Client: Which surface of the target, a dUTP diphosphatase from a Clostridiales bacterium, does this 87-residue minibinder cover?

Target sequence: MERIKIKYLNNEIIRLENIGGKSDWIDLRSAERVVMKAGEFKLIHLGVAMQLPEGYEAHIVPRSSTFMNFGIIQTNHLGVIDHKYCGPNDWWKMPAYAIRDTIIEVNDRICQFRIQKNQPTIYFEEVEELFGEDRGGFGSTGKK

Starting binder: GEEDEEVSEEYIAKLRAQKRVMRELKAEAERRIRAAGGGVEVSLAFLRGAYDAVLSRMDPKFHDFFEKVKPILVRTMRISLLAEAAQ

Predicted complex (target, then binder):
Amino acid sequence: MERIKIKYLNNEIIRLENIGGKSDWIDLRSAERVVMKAGEFKLIHLGVAMQLPEGYEAHIVPRSSTFMNFGIIQTNHLGVIDHKYCGPNDWWKMPAYAIRDTIIEVNDRICQFRIQKNQPTIYFEEVEELFGEDRGGFGSTGKK
Amino acid sequence: GEEDEEVSEEYIAKLRAQKRVMRELKAEAERRIRAAGGGVEVSLAFLRGAYDAVLSRMDPKFHDFFEKVKPILVRTMRISLLAEAAQ
């Protein structure tokens, strides 16, 4: 079991918890009411700051319902929170672009996260050739 | 007027209603897909029909707004449903 120290922006923020079951992803909520017009960009405050375990990082993505419910796109596609982003005011935020006029309320679930072990140290050994058969697979019959 | 002139309590109420409309539109679309045995194409025309059914159940005071935003909400729903189906 890994421990994460978590700080919340205020008492209005619904506290995080793993939902019973097998999901790896934990919902994140807006800490603020946000009104956006189509074409607007905002960094939406998520109301949490965390000290992740050493050797881990966090990944933030939209929920499957985020686009339908709120008409927003997370502009960085995958938010990465590294282990060093751990100070008392290192608040988590979601970069959001609105494709339509919309409102997000305090505590609306707009994205989700999980933690993941960092990539091991790797070294690229350059070679003149790779031996073995090609697997193939690009451009078969599924082009369209 | 300019975009920032529209942040009124009435406009906020319309945006809140929009969130509910999208949930109802999804439910109505899914019901119609099930009723057709799964063979229906999720086209804009199909979703406009589902949208009109949802709108017919709404307070008339929102009808002008929801006719105005209908194209983007229907397109948003189609994208979402197709993305789900790709899994």

Consultant: Its first and third helices cover a helical patch bearing phenylalanine and methionine, plus neighbouring loop and strand segments that mix isoleucines with charged residues. All structures here, and all verdicts on whether binding rises, falls or holds, are computed rather than measured. Each mutant is compared with the parent, the best binder so far.

Client: What does I72->Y do? This third-helix isoleucine rests against the target's I99 and R100.

Consultant: Predicted affinity is lower. Tyrosine keeps the contact with R100 but loses I99, perhaps because a flat ring fits this loop less well than a branched side chain. I72 stays.

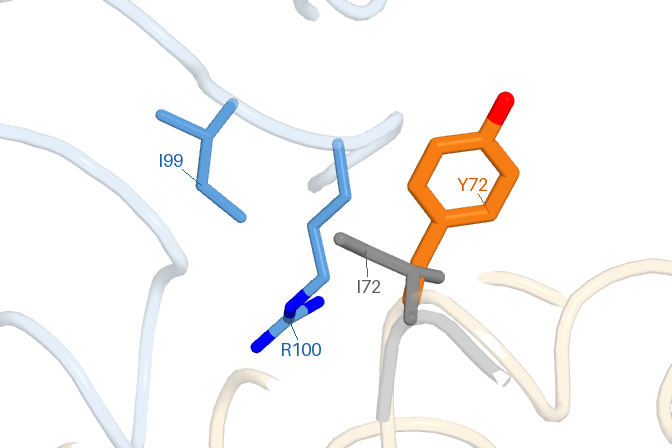
I72->Y beside target I99 and R100, with the old side chain gray, the new one orange and target residues blue. Each close-up shows one of several predicted models, with close polar atoms joined by dashes; the text goes by what most predictions agree on, which may be fewer bonds.

Client: And R16->H, in the first helix? The arginine forms a salt bridge with target E105 but lies near the positive target R33.

Consultant: It is predicted to be tolerated. Histidine touches target I103 and E105 and hydrogen-bonds to the latter. Those contacts and reduced repulsion may offset the lost salt bridge. Neutral mutations are not carried forward, so R16 remains.

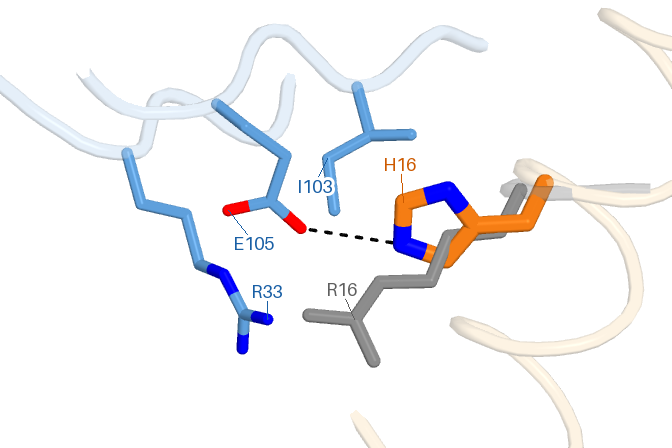
R16->H with target R33, I103 and E105.

Client: What about E6->D, where the binder's N-terminal loop grazes target K37?

Consultant: Predicted binding is about the same. The shorter aspartate has no lasting contact, suggesting that the brush with K37 matters little.

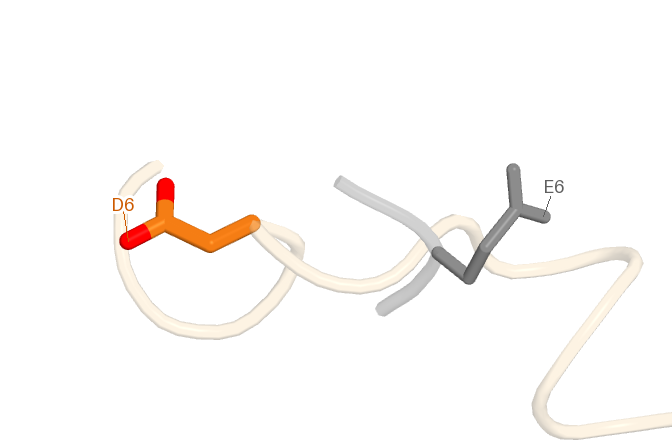
E6->D, with the old binder overlaid on the new pose and no target residue near enough to draw.

Client: First-helix L15 lies against target D101, T102 and I103. How does L15->F fare?

Consultant: It is predicted to weaken binding. Phenylalanine touches the same residues, but the binder's Y11 shifts from D101 to I103, losing its hydrogen bond, and the binder's Q18 loses its bond to the D101 backbone. The bulkier ring probably displaces these neighbours, and leucine is retained.

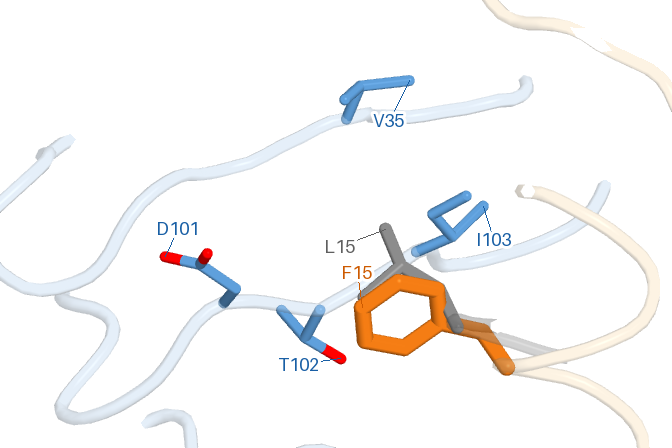
L15->F among target V35, D101, T102 and I103.

Client: Third-helix S80 sits against target M68. What happens with S80->A?

Consultant: Predicted affinity is essentially unchanged. Alanine still meets M68, so the serine hydroxyl seems dispensable.

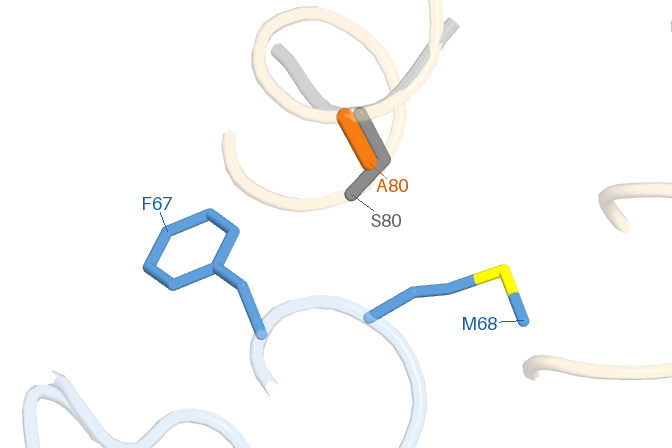
S80->A beside target F67 and M68.

Client: And E3->W, at a loop position with no stable target contact?

Consultant: The mutation is predicted to be tolerated. Tryptophan finds no partner either, so its large ring presumably adds nothing to the interface.

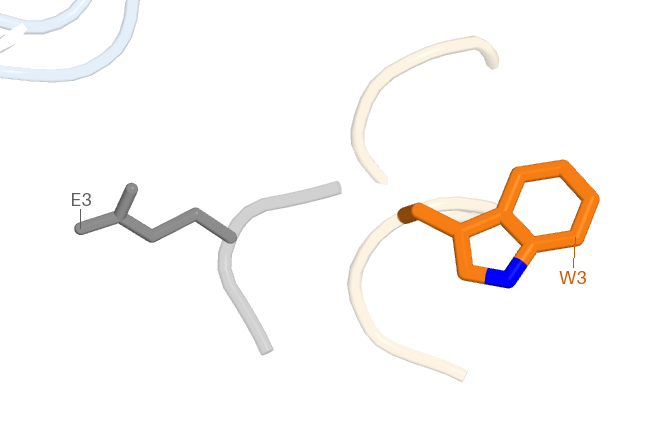
E3->W, with the old binder overlaid on the new pose and no target residue within drawing range.

Client: What if E6->Q removes the charge from the glutamate that skims target K37?

Consultant: Predicted binding holds level. Glutamine makes no persistent contact, and any attraction between the old charge and K37 appears unimportant.

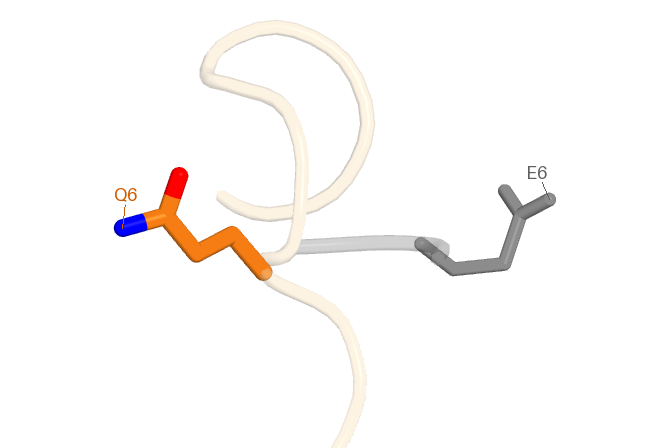
E6->Q, with the old binder superimposed on the new pose and no target residue close enough to show.

Client: Binder D4, in the same loop, has no regular partner on the target. Does D4->T matter?

Consultant: Predicted affinity stays about where it is. Threonine also remains unengaged, which likely explains the indifference.

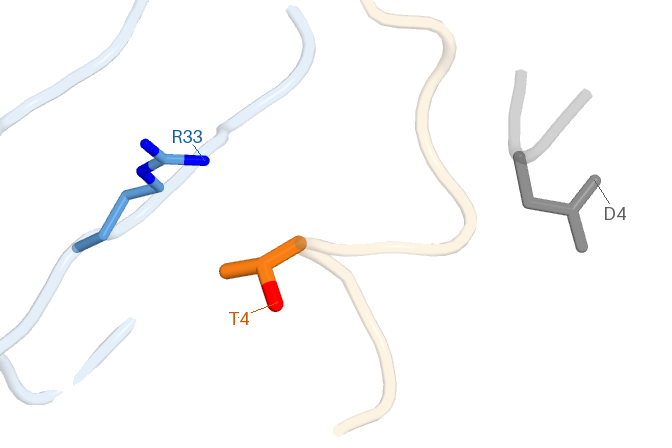
D4->T and target R33, with the old binder overlaid on the new pose.

Client: How about S80->T, at the serine touching target M68?

Consultant: Predicted binding is stronger, and this mutant becomes the parent. Threonine keeps the M68 contact, while the binder's K19 gains one with target N69. The added methyl group may fit more snugly against the methionine than serine or alanine can.

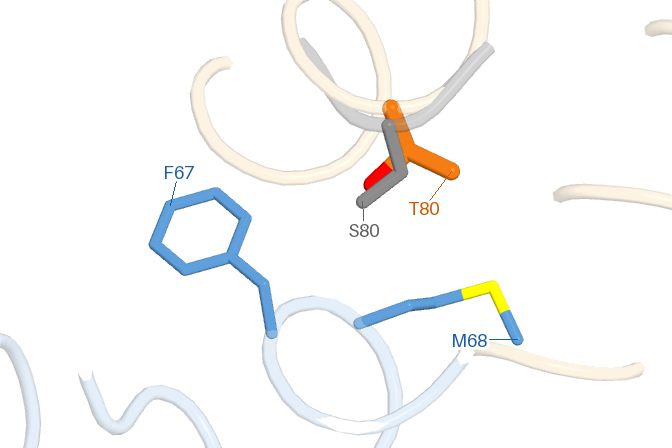
S80->T next to target F67 and M68.

Client: One helical turn away, binder T76 leans on target F67. What comes of T76->D?

Consultant: It is predicted to be advantageous, and the parent now carries S80->T + T76->D. Aspartate still touches F67 and forms a salt bridge with target R100. Elsewhere, binder R75 gains a hydrogen bond to the target's I99 backbone, and binder V7 meets target V35. The binder's K19, I72 and L73 lose contact with target N69, I99 and R100, respectively. The new charge pair plausibly drives the gain, though the surrounding rearrangement may contribute.

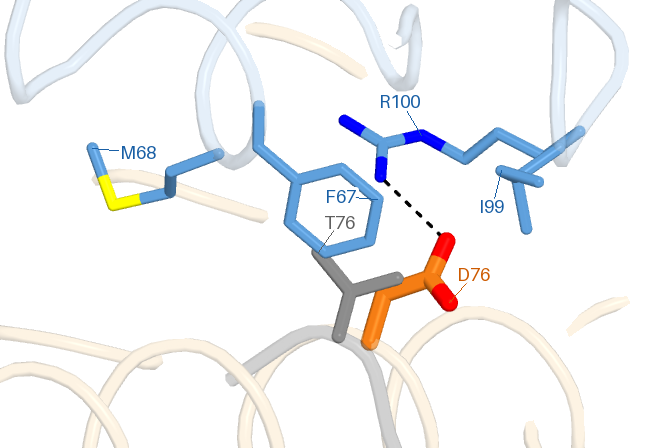
T76->D with target F67, M68, I99 and R100.

Client: With loop residue V7 now against target V35, what does V7->E do?

Consultant: Predicted affinity is comparable to the parent's. Glutamate loses V35, while binder E6 settles against target K37, so the loop may simply trade one minor contact for another.

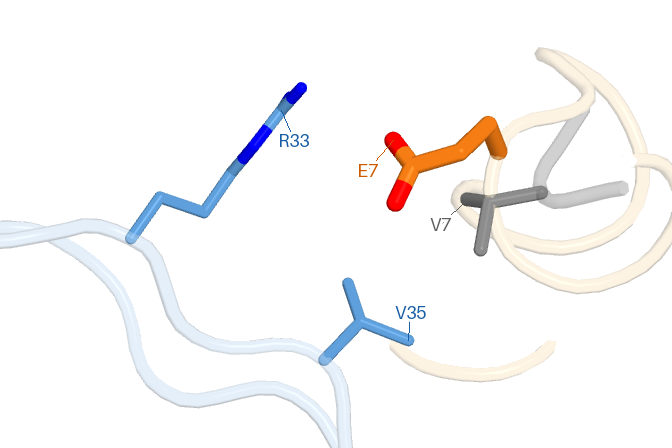
V7->E near target R33 and V35.

Client: And E6->D in this parent, where E6 has no settled contact?

Consultant: Here too it is predicted to be tolerated. Aspartate is no more engaged, so side-chain length seems irrelevant there.

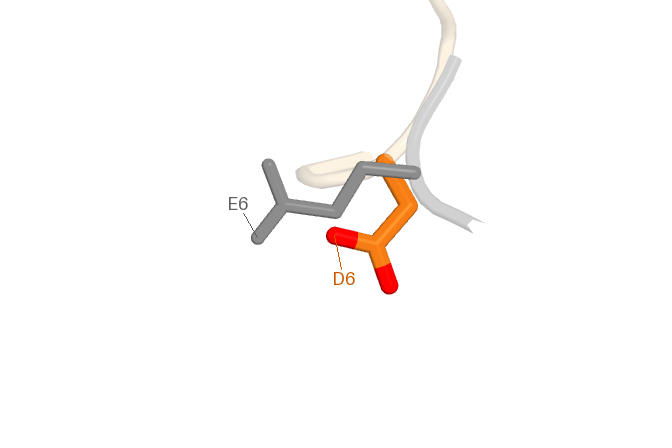
E6->D, with no target residue near enough to appear.

Client: The binder's K68, in the third helix, makes no sustained target contact. What about K68->R?

Consultant: Predicted binding is much the same. Arginine preserves the charge and likewise finds no partner, probably leaving the interface undisturbed.

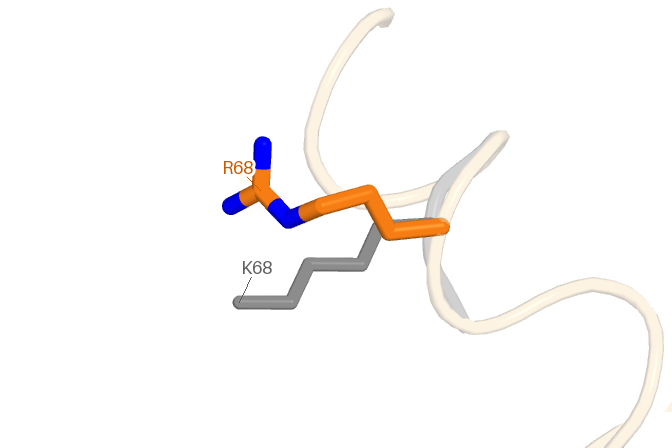
Binder K68->R, with no target residue in drawing range.

Client: First-helix K19 lies against target F70 and forms a salt bridge with target D108. How does K19->I turn out?

Consultant: Predicted affinity is similar, so lysine stays. Isoleucine keeps F70 but gives up the salt bridge. Meanwhile, binder R23 hydrogen-bonds to target N69 and binder D76 touches target I99, which may compensate.

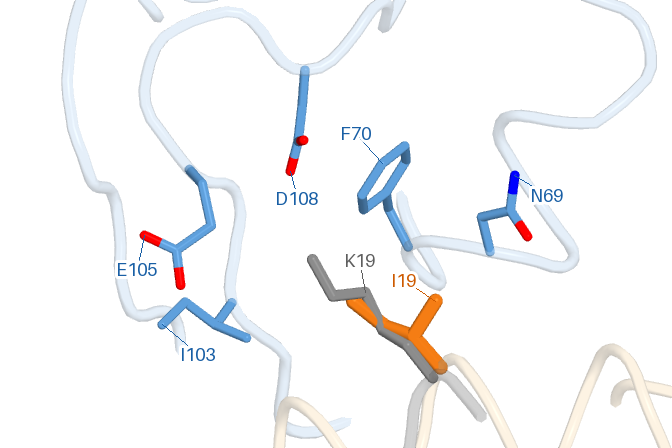
K19->I among target N69, F70, I103, E105 and D108.

Client: In the parent, first-helix R23 only brushes target N69. What does R23->Y change?

Consultant: It is predicted to leave binding about level. Tyrosine holds no stable contact, implying that the glancing one contributes little.

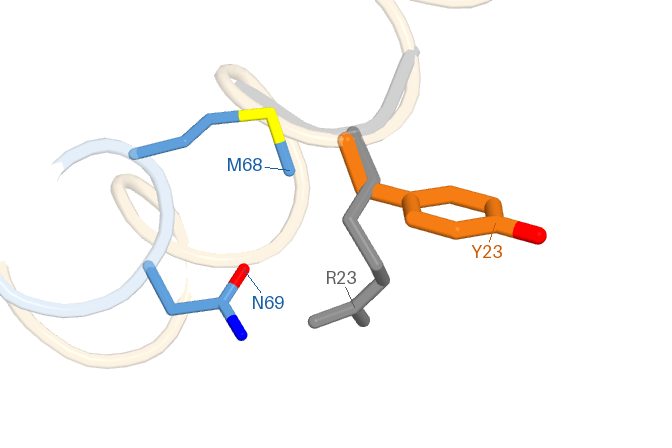
R23->Y near target M68 and N69.

Client: And R75->Q, at the third-helix arginine that hydrogen-bonds to the target's I99 backbone?

Consultant: That is predicted to be damaging, and arginine is kept. Glutamine makes no lasting target contact. It can donate hydrogen bonds, but is probably too short to reach that backbone.

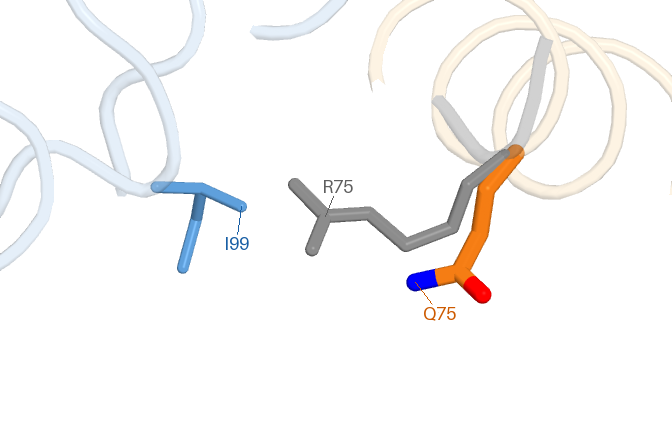
R75->Q beside target I99.

Client: What about T80->M, replacing the threonine against target M68?

Consultant: Predicted binding is weaker, so threonine remains. Methionine still touches M68, and the contacts alone do not explain the drop. A long, flexible side chain may suit this spot less well than a compact one.

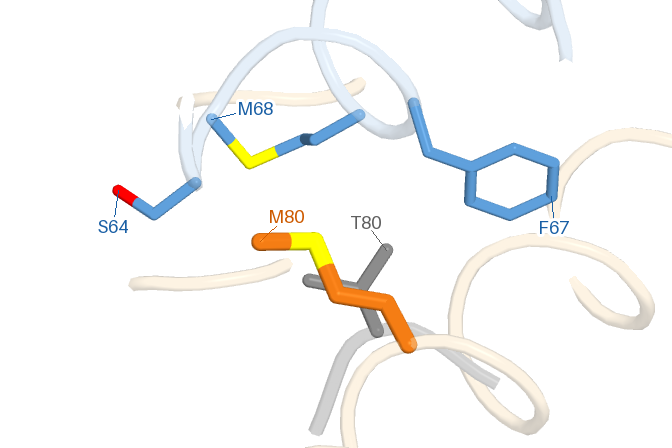
T80->M with target S64, F67 and M68.

Client: Which design is best overall?

Consultant: The one carrying T76->D + S80->T, whose predicted binding is far stronger than the starting binder's, with a confidently modelled interface.

Final binder: GEEDEEVSEEYIAKLRAQKRVMRELKAEAERRIRAAGGGVEVSLAFLRGAYDAVLSRMDPKFHDFFEKVKPILVRDMRITLLAEAAQ

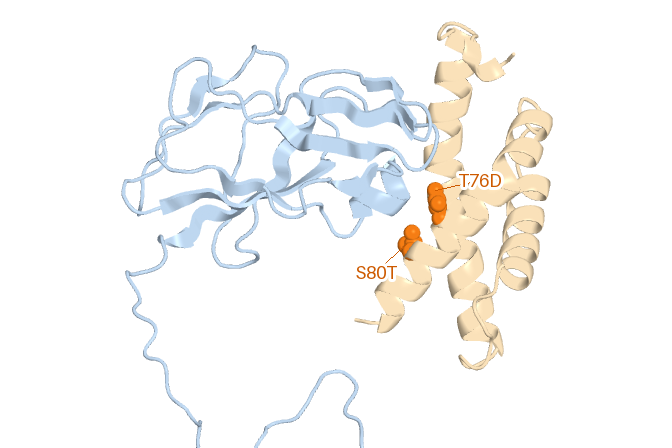
The whole final complex, with the target pale blue, the binder pale orange and the side chains from T76->D + S80->T as orange spheres.

Client: So what does this target want from a binder?

Consultant: On the binder's third helix, the predictions favor aspartate at 76 to pair with target R100, a long hydrogen-bond donor, arginine, at 75 for the target's I99 backbone, and compact threonine at 80 against target M68. Hydrophobic I72, M77 and I79 surround them, meeting target R100, M68 and F67, respectively, although 77 and 79 are untested.

On the first helix, they favor leucine at 15 against the target's D101 to I103 stretch, apparently leaving binder Y11 and Q18 room to hydrogen-bond to D101. The salt bridges from binder 16 and 19 seem replaceable when other contacts form, and the mutations tried at binder 3, 4, 6, 7, 23 and 68 offer no predicted gain. The predictions argue against aromatic bulk at 15 or 72, the shorter glutamine at 75, and the longer methionine at 80.